# Side-chain requirements of a minibinder against DNA polymerase subunit beta

Target, DNA polymerase subunit beta from unclassified Eubacteriales (possibly a single domain): MKEITPEIQQMLEELKEEVLKIAGSDVKKIILFGSYARGDYEEESDIDVMILVGSDNSKKYDNEIVDTQTDLCIKYGKVVMPLFYSYQYYKEKENSMPLYINVKNEGVTVYDAA

Starting minibinder, 74 residues: MAERRRAERLLFRIENKLLRRARLYIRFAREQVRDGGGEDLDDVRRLADRIDRITLAFDRRARRARRARRRRRR

Computed backbone of the complex, before any changes:
């Protein structure tokens, strides 16, 4: 099982900072999931990040994250995949929606407003 | 030139990841109809839109870099 390198930790910190600039107090939780959370990632593995917001309309941030995603990917030479979802919908479906089940079971919390 | 090829490989990887996620959502939508808790395909549309937007963002950066190099070489 591989640990997250200092470089990836720095990238996740930068992503968190930019997400908080974009969405402010609407951000409830930021969760790393997928191979980087499990520790079975390879060099070309993508870095999966779920951003849970209080607003029901999480897609309003989809366009605002694009420049951050692009710049981080170029800076670090890695693919980061920041996706916005509703926190309430996630809590409602965390035992039934396969993606949300995976995040619940393997996710590593990067940021928690609580 | 190496910078352009690196950016193109990154973009290709991002697009493939988004497509793989969209296929997963489509499979889930089919199964959820059977299970009585089906979801809208809105998440698939969001991923398709992200592919379009990220492609444009990479293209803008590549165009900027080419212009900057040409100005320095005069």
């Amino acid at each position: 099982m591989k640990e997250i390198t200092p470089e990836i930790q720095q990238m996740l910190e930068e992503l968190k900072e930019e997400v908080l600039k974009i969405a402010g107090s609407d951000v409830k939780k930021i969760i790393l999931f997928g191979s980087y959370a499990r520790g079975d990632y390879e060099e070309e593995s993508d870095i999966d990040v779920m951003i849970l917001v209080g607003s029901d309309n999480s897609k309003k941030y989809d366009n605002e994250i694009v420049d951050t995603q692009t710049d981080l990917c170029i800076k670090y030479g890695k693919v980061v995949m920041p996706l916005f979802y509703s926190y309430q919908y996630y809590k409602e479906k965390e035992n039934s929606m396969p993606l949300y089940i995976n995040v619940k079971n393997e996710g590593v919390t990067v940021y928690d407003a609580a | 030139m190496a910078e352009r090829r690196r950016a193109e490989r990154l973009l290709f990887r991002i697009e493939n990841k988004l497509l793989r996620r969209a296929r997963l959502y489509i499979r889930f939508a089919r199964e959820q109809v059977r299970d009585g808790g089906g979801e809208d395909l809105d998440d698939v549309r969001r991923l398709a839109d992200r592919i379009d937007r990220i492609t444009l963002a990479f293209d803008r950066r590549a165009r900027r870099a080419r212009r900057a190099r040409r100005r320095r070489r005069r």

The site combined a target helix bearing Asp62, Asp67, Thr70 and Ile74, strand residues including Asp48, Met81 and Tyr85, and loops around Asp46, Val79 and Pro98. The binder met it with two helices, pairing basic side chains with the acidic residues and resting nonpolar ones on the intervening surface. Every structure and binding outcome described here was predicted by computation, not measured. Each trial mutated the working design, the best binder up to that point, and was compared with it.

## The central surface and adjoining loops

Trial 1, Leu18Tyr + Arg50Leu, was predicted to be beneficial. Binder Tyr18 kept the leucine's contact with target Met81 and added a hydrogen bond to Gln69. Binder Leu50 simply lay against target Asp62, whereas the arginine had formed a salt bridge there and hydrogen bonds to Gln69 and the Pro82 backbone. Tyrosine may suit this mixed polar and nonpolar surface, although neither mutation was tested alone. Both entered the working design.

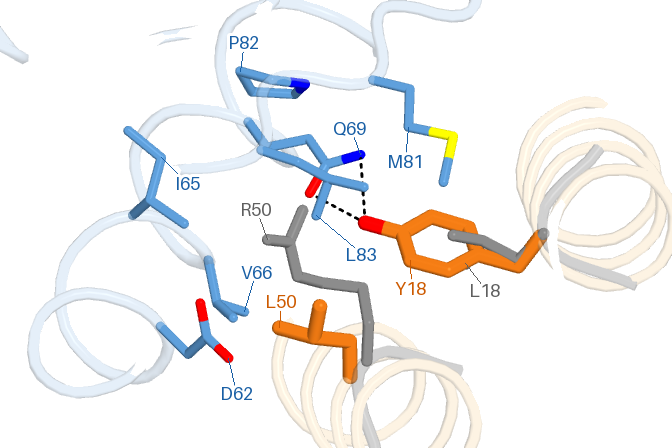
Leu18Tyr + Arg50Leu, with old side chains gray, new ones orange and target residues, including Asp62, Gln69 and Met81, blue. In every panel, a dashed line is a polar contact in that particular model; the text counts only contacts that most of the models share.

In trial 2, Arg13Met + Lys17Tyr gave much lower predicted affinity. Binder Arg13 and Lys17 had formed salt bridges with target Glu44 and Asp48, respectively. The variant could not be placed reliably, so the loss of these charge pairs is only a plausible explanation.

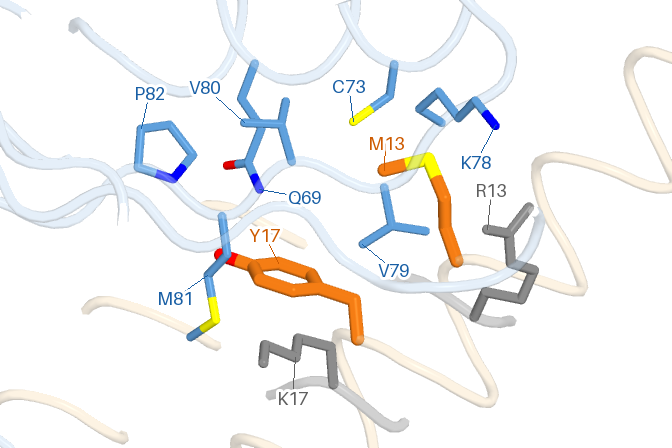
Arg13Met + Lys17Tyr, overlaid on the earlier design's pose, near target Gln69, Val79 and Met81.

Leu47Val + Ile54Ser, in trial 3, was predicted to be strongly deleterious. Binder Leu47 had grazed target Met81 and Leu83, but valine made no stable contact. Binder Ile54 had rested against target Val66, which serine scarcely reached. Shortening both side chains probably loosened the nonpolar packing.

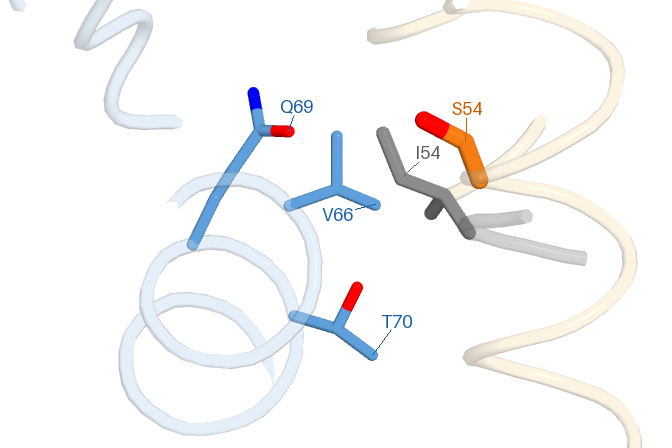
Ile54Ser beside target Val66, Gln69 and Thr70.

Trial 4 introduced Ile14Thr + Lys17Arg, and predicted affinity was far lower. Threonine retained little of the isoleucine's packing against target Cys73 and Val79. Arginine preserved the positive charge but paired with target Asp46 instead of Asp48. Either change could have been responsible.

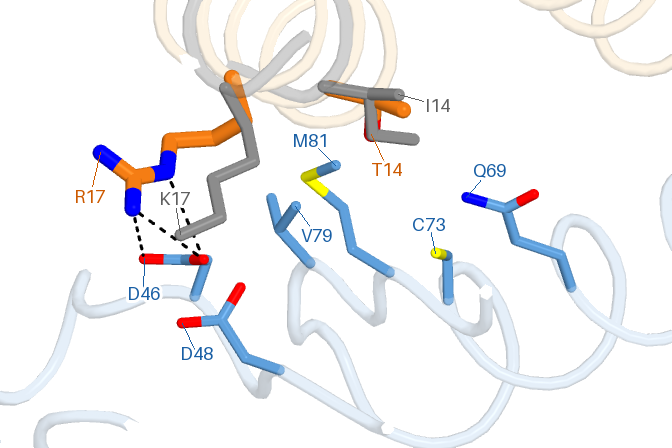
Ile14Thr + Lys17Arg with target Asp46, Asp48, Cys73 and Val79.

In trial 5, Leu10Ala was predicted to be highly deleterious. Leucine had covered target Gly77 and Lys78, whereas alanine only brushed Cys73 and Val79. Farther along the helix, binder Arg21 traded contacts with target Met81, Tyr85 and Leu99 for one with Leu83. A methyl group appeared too small to support this end of the interface.

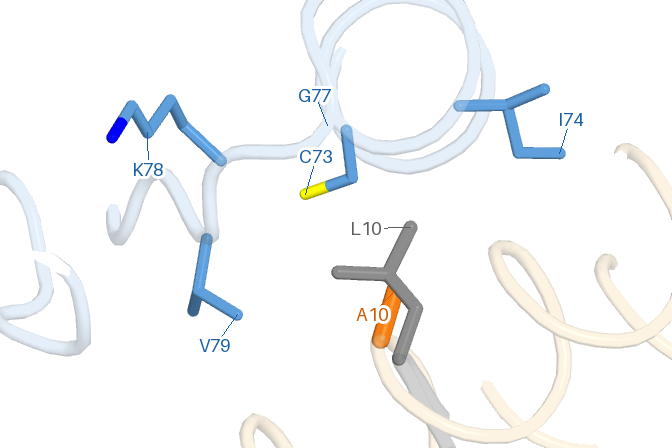
Leu10Ala near target Cys73, Gly77, Lys78 and Val79.

## The edge at target Tyr85 and Tyr89

Trial 6, Asp43Glu, gave higher predicted affinity. Aspartate had made no persistent contact, while glutamate lay against target Tyr85 and hydrogen-bonded to it. The extra methylene probably supplied the necessary reach. Binder Arg21 and Tyr25 lost their own hydrogen bonds to that tyrosine, but the mutation was favorable overall and was carried forward.

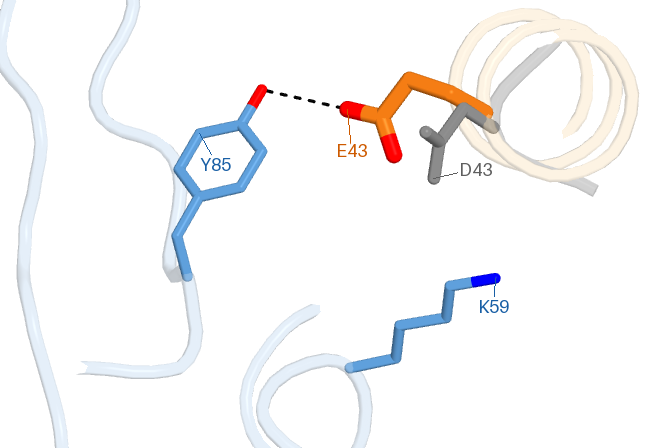
Asp43Glu with target Lys59 and Tyr85.

Glu39Asp, in trial 7, was predicted to be neutral. This binder loop residue kept its hydrogen bond to target Tyr89 but no longer packed against it, suggesting that length mattered little here. The working design retained Glu39.

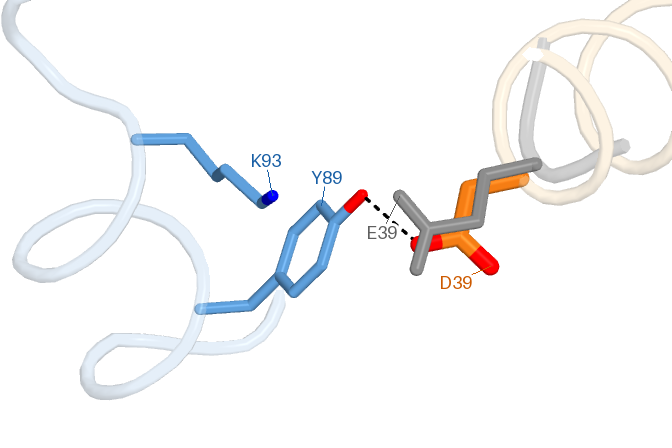
Glu39Asp near target Tyr89 and Lys93.

## The contact faces of the two binder helices

Trial 8 combined Leu10His + Tyr18His and was predicted to be strongly deleterious. Binder Leu10 had contacted target Cys73 and Ile74; in a shifted pose, histidine hydrogen-bonded to the target backbone at Ile74, Lys75 and Gly77. Binder His18 lost the tyrosine's contacts with target Gln69 and Met81. The new hydrogen bonds apparently did not compensate for the disturbed interface.

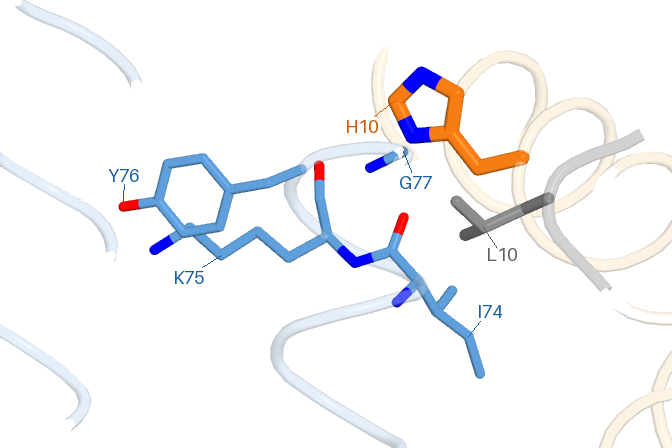
Leu10His, with the old binder overlaid on the new pose, beside target Ile74, Lys75, Tyr76 and Gly77.

With Tyr18Trp + Phe28Arg in trial 9, predicted affinity was lower. Tryptophan still contacted target Met81 but, lacking the tyrosine hydroxyl, made no bond to Gln69. Arginine kept the phenylalanine's contact with target Pro98 but not Met97. The two losses could not be separated.

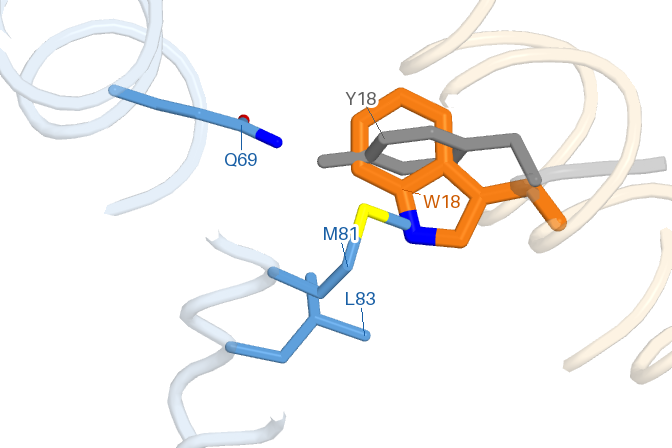
Tyr18Trp with target Gln69, Met81 and Leu83.

Trial 10, Tyr18Asp + Arg60His, was predicted to be severely deleterious. No dependable binding geometry emerged. Replacing the ring on target Met81 with a carboxylate may have been costly on this acidic site, and the mostly uncharged histidine was unlikely to preserve the arginine's salt bridge to target Asp67.

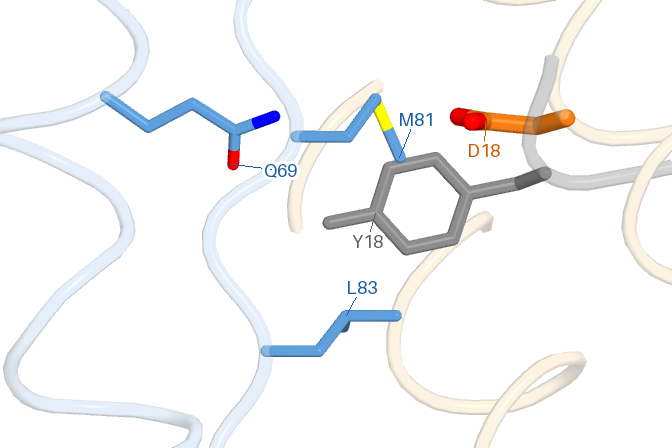
Tyr18Asp with target Gln69, Met81 and Leu83.

In trial 11, Phe28His left predicted affinity essentially unchanged. Like phenylalanine, histidine lay against target Met97 and Pro98, and it added a hydrogen bond to the Ser96 backbone without evident benefit. Either ring seemed adequate, and the working design kept Phe28.

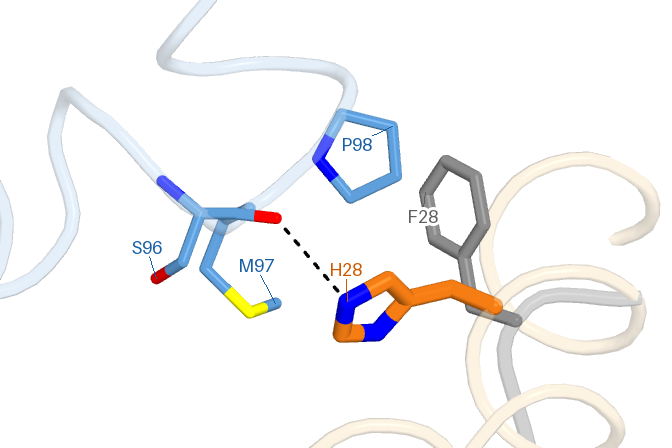
Phe28His beside target Ser96, Met97 and Pro98.

Phe28Asn + Leu47Val gave much lower predicted affinity in trial 12. Asparagine lost the ring's contact with target Met97 and only skimmed Pro98, while valine again lost the light contact with target Met81 and Leu83. Leu47Val had now appeared in two unfavorable pairs, but its own contribution remained unresolved.

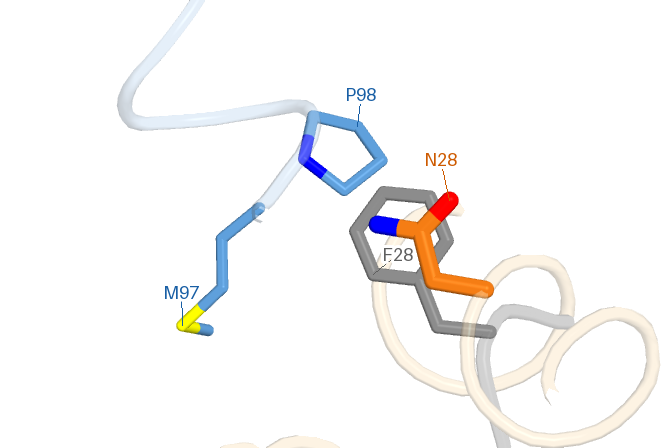
Phe28Asn beside target Met97 and Pro98.

Trial 13, Phe58Thr, was predicted to be strongly deleterious. Phenylalanine had spanned target Thr70 and Ile74, whereas threonine made only marginal contact with Thr70. This single mutation suggested that the target helix favored a large nonpolar partner here.

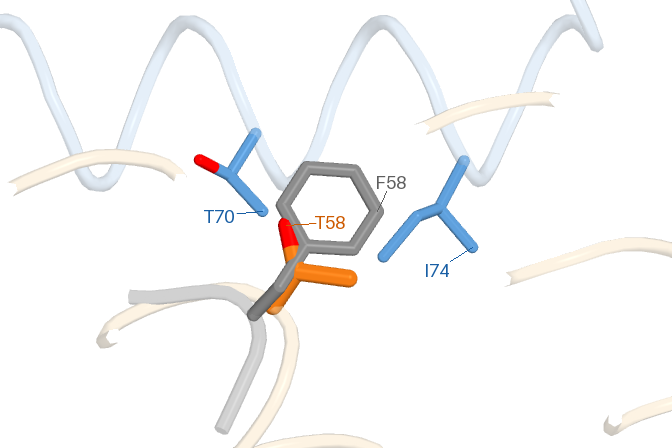
Phe58Thr with target Thr70 and Ile74.

For Tyr18Lys + Phe58Gln, in trial 14, predicted affinity was far lower. The binder's placement was too uncertain to assign new contacts. A likely cause was the removal of two rings, one from target Gln69 and Met81 and the other from target Thr70 and Ile74.

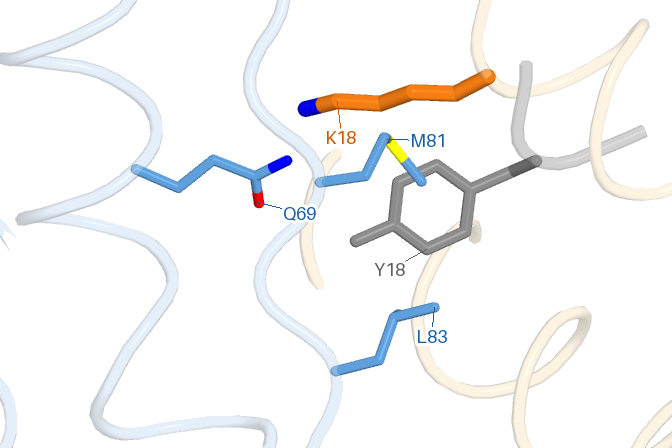
Tyr18Lys with target Gln69, Met81 and Leu83.

In trial 15, Ile14Trp was predicted to be highly deleterious. Tryptophan kept the isoleucine's contacts with target Cys73 and Val79 and added Gln69 and Val80, while binder Tyr25 and Phe28 lost contact with target Met97. The local contacts did not explain the result; the bulky indole may have altered how the helix sat.

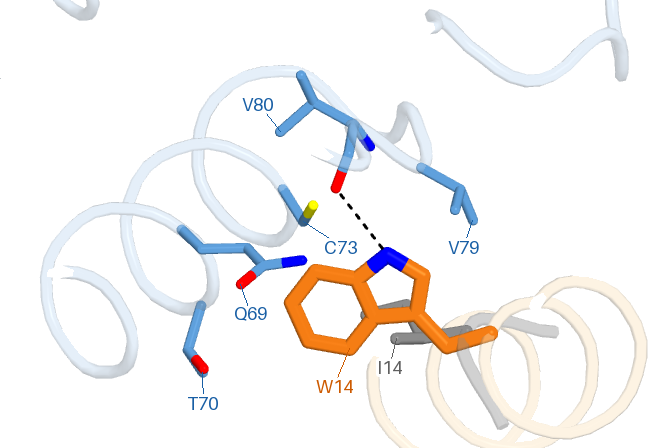
Ile14Trp among target Gln69, Cys73, Val79 and Val80.

## The acidic patches and their neighbors

Trial 16, Arg13Asn + Arg61Lys, yielded much lower predicted affinity. Asparagine lost the arginine's hydrogen bond to the target Glu44 backbone and most of its contact with Val79, and binder Lys17 lost its salt bridge to target Asp48. Binder Lys61 preserved the bridges to target Asp67 and Asp71. Position 13 was therefore the likelier source of the loss, though it was not isolated.

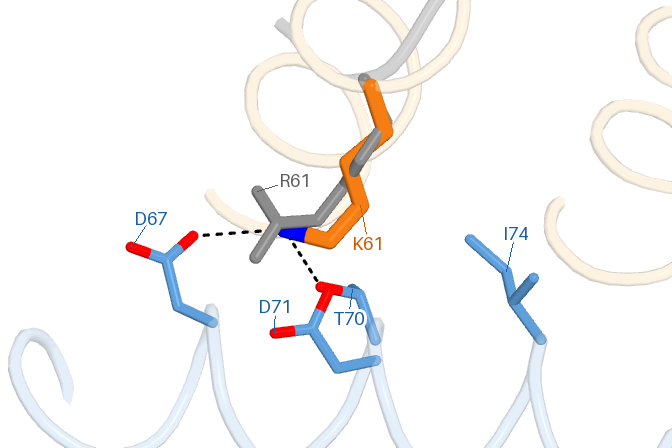
Arg61Lys with target Asp67, Thr70, Asp71 and Ile74.

Arg21Trp + Arg46His, in trial 17, was predicted to be beneficial. Binder Arg21 had paired with target Asp48 and touched Met81; tryptophan gave up the salt bridge but packed against target Phe33, Asp48, Met81, Leu83 and Leu99. Binder His46 stayed against target Lys59, exchanged a salt bridge to Asp62 for a hydrogen bond, and lost a bond to the Phe84 backbone. Burial of the largely hydrophobic patch under the indole plausibly outweighed the lost charge pairs, although the gain can be assigned only to the two mutations together. Both were retained.

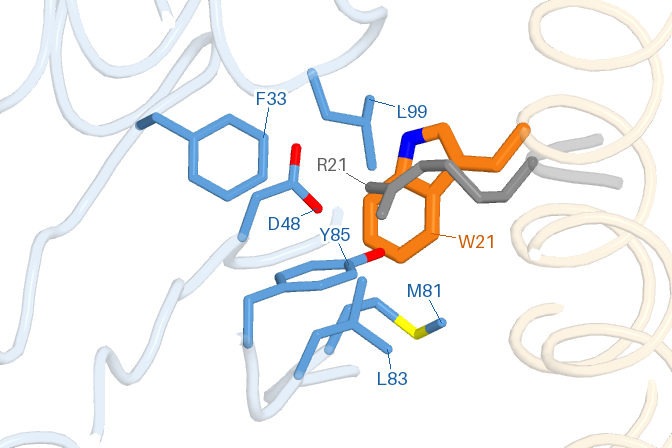
Arg21Trp among target Phe33, Asp48, Met81, Leu83 and Leu99.

In trial 18, Arg53Lys + Ala57Ser lowered predicted affinity. Lysine remained against target Asp62 and Val66 but lost the hydrogen bond to Asn63. Where alanine had rested on target Thr70, serine hydrogen-bonded to Thr70, Asp67 and the Val66 backbone. These bonds may not have repaid the cost of desolvating a hydroxyl and losing the arginine, and the pair was discarded.

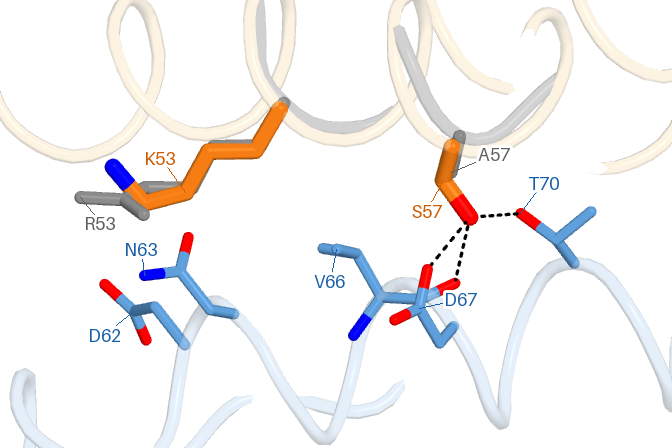
Arg53Lys + Ala57Ser with target Asp62, Asn63, Val66, Asp67 and Thr70.

## The complete interface

The best design came from trial 17 and carried Leu18Tyr + Arg21Trp + Asp43Glu + Arg46His + Arg50Leu. Its predicted affinity was far higher than that of the starting design, and its interface was modelled with confidence.

Final sequence: MAERRRAERLLFRIENKYLRWARLYIRFAREQVRDGGGEDLDEVRHLADLIDRITLAFDRRARRARRARRRRRR

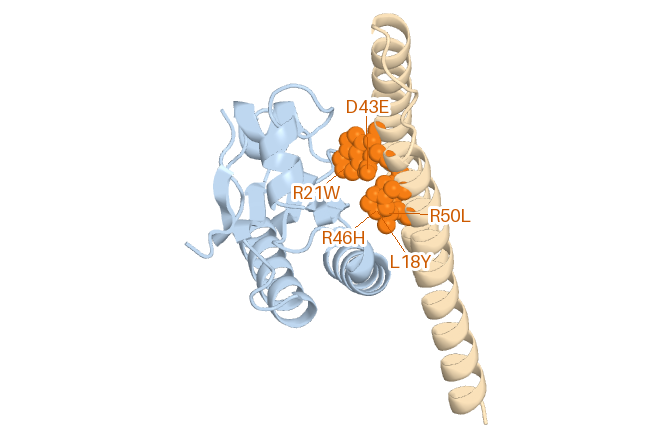
The final complex, with the target pale blue, the binder pale orange and side chains that differ from the start as orange spheres.

On the binder's first helix, the predictions favored medium-sized aliphatic residues, Leu10 and Ile14, against the target region from Ile74 to Met81, followed by a run of aromatic side chains. Binder Tyr18 linked target Gln69 and Met81, binder Trp21 covered the patch around target Leu83 and Leu99, and binder Tyr25 and Phe28 met target Met97 and Pro98. Histidine served about equally well at position 28. On the second helix, the predictions favored a glutamate at 43 long enough to reach target Tyr85, and nonpolar Ile54, Ala57 and Phe58 along the target helix, with binder His46 and Leu50 accommodated beside target Asp62.

Basic residues bordered this packing: binder Arg13 and Lys17 faced target Glu44, Asp46 and Asp48, and binder Arg60 and Arg61 faced target Asp67 and Asp71. Single mutations argued most directly against alanine at binder position 10, tryptophan at 14 and threonine at 58. Paired mutations argued, less specifically, against replacing binder Tyr18, removing the charges at 13 and 17, or exchanging nonpolar packing for small polar side chains.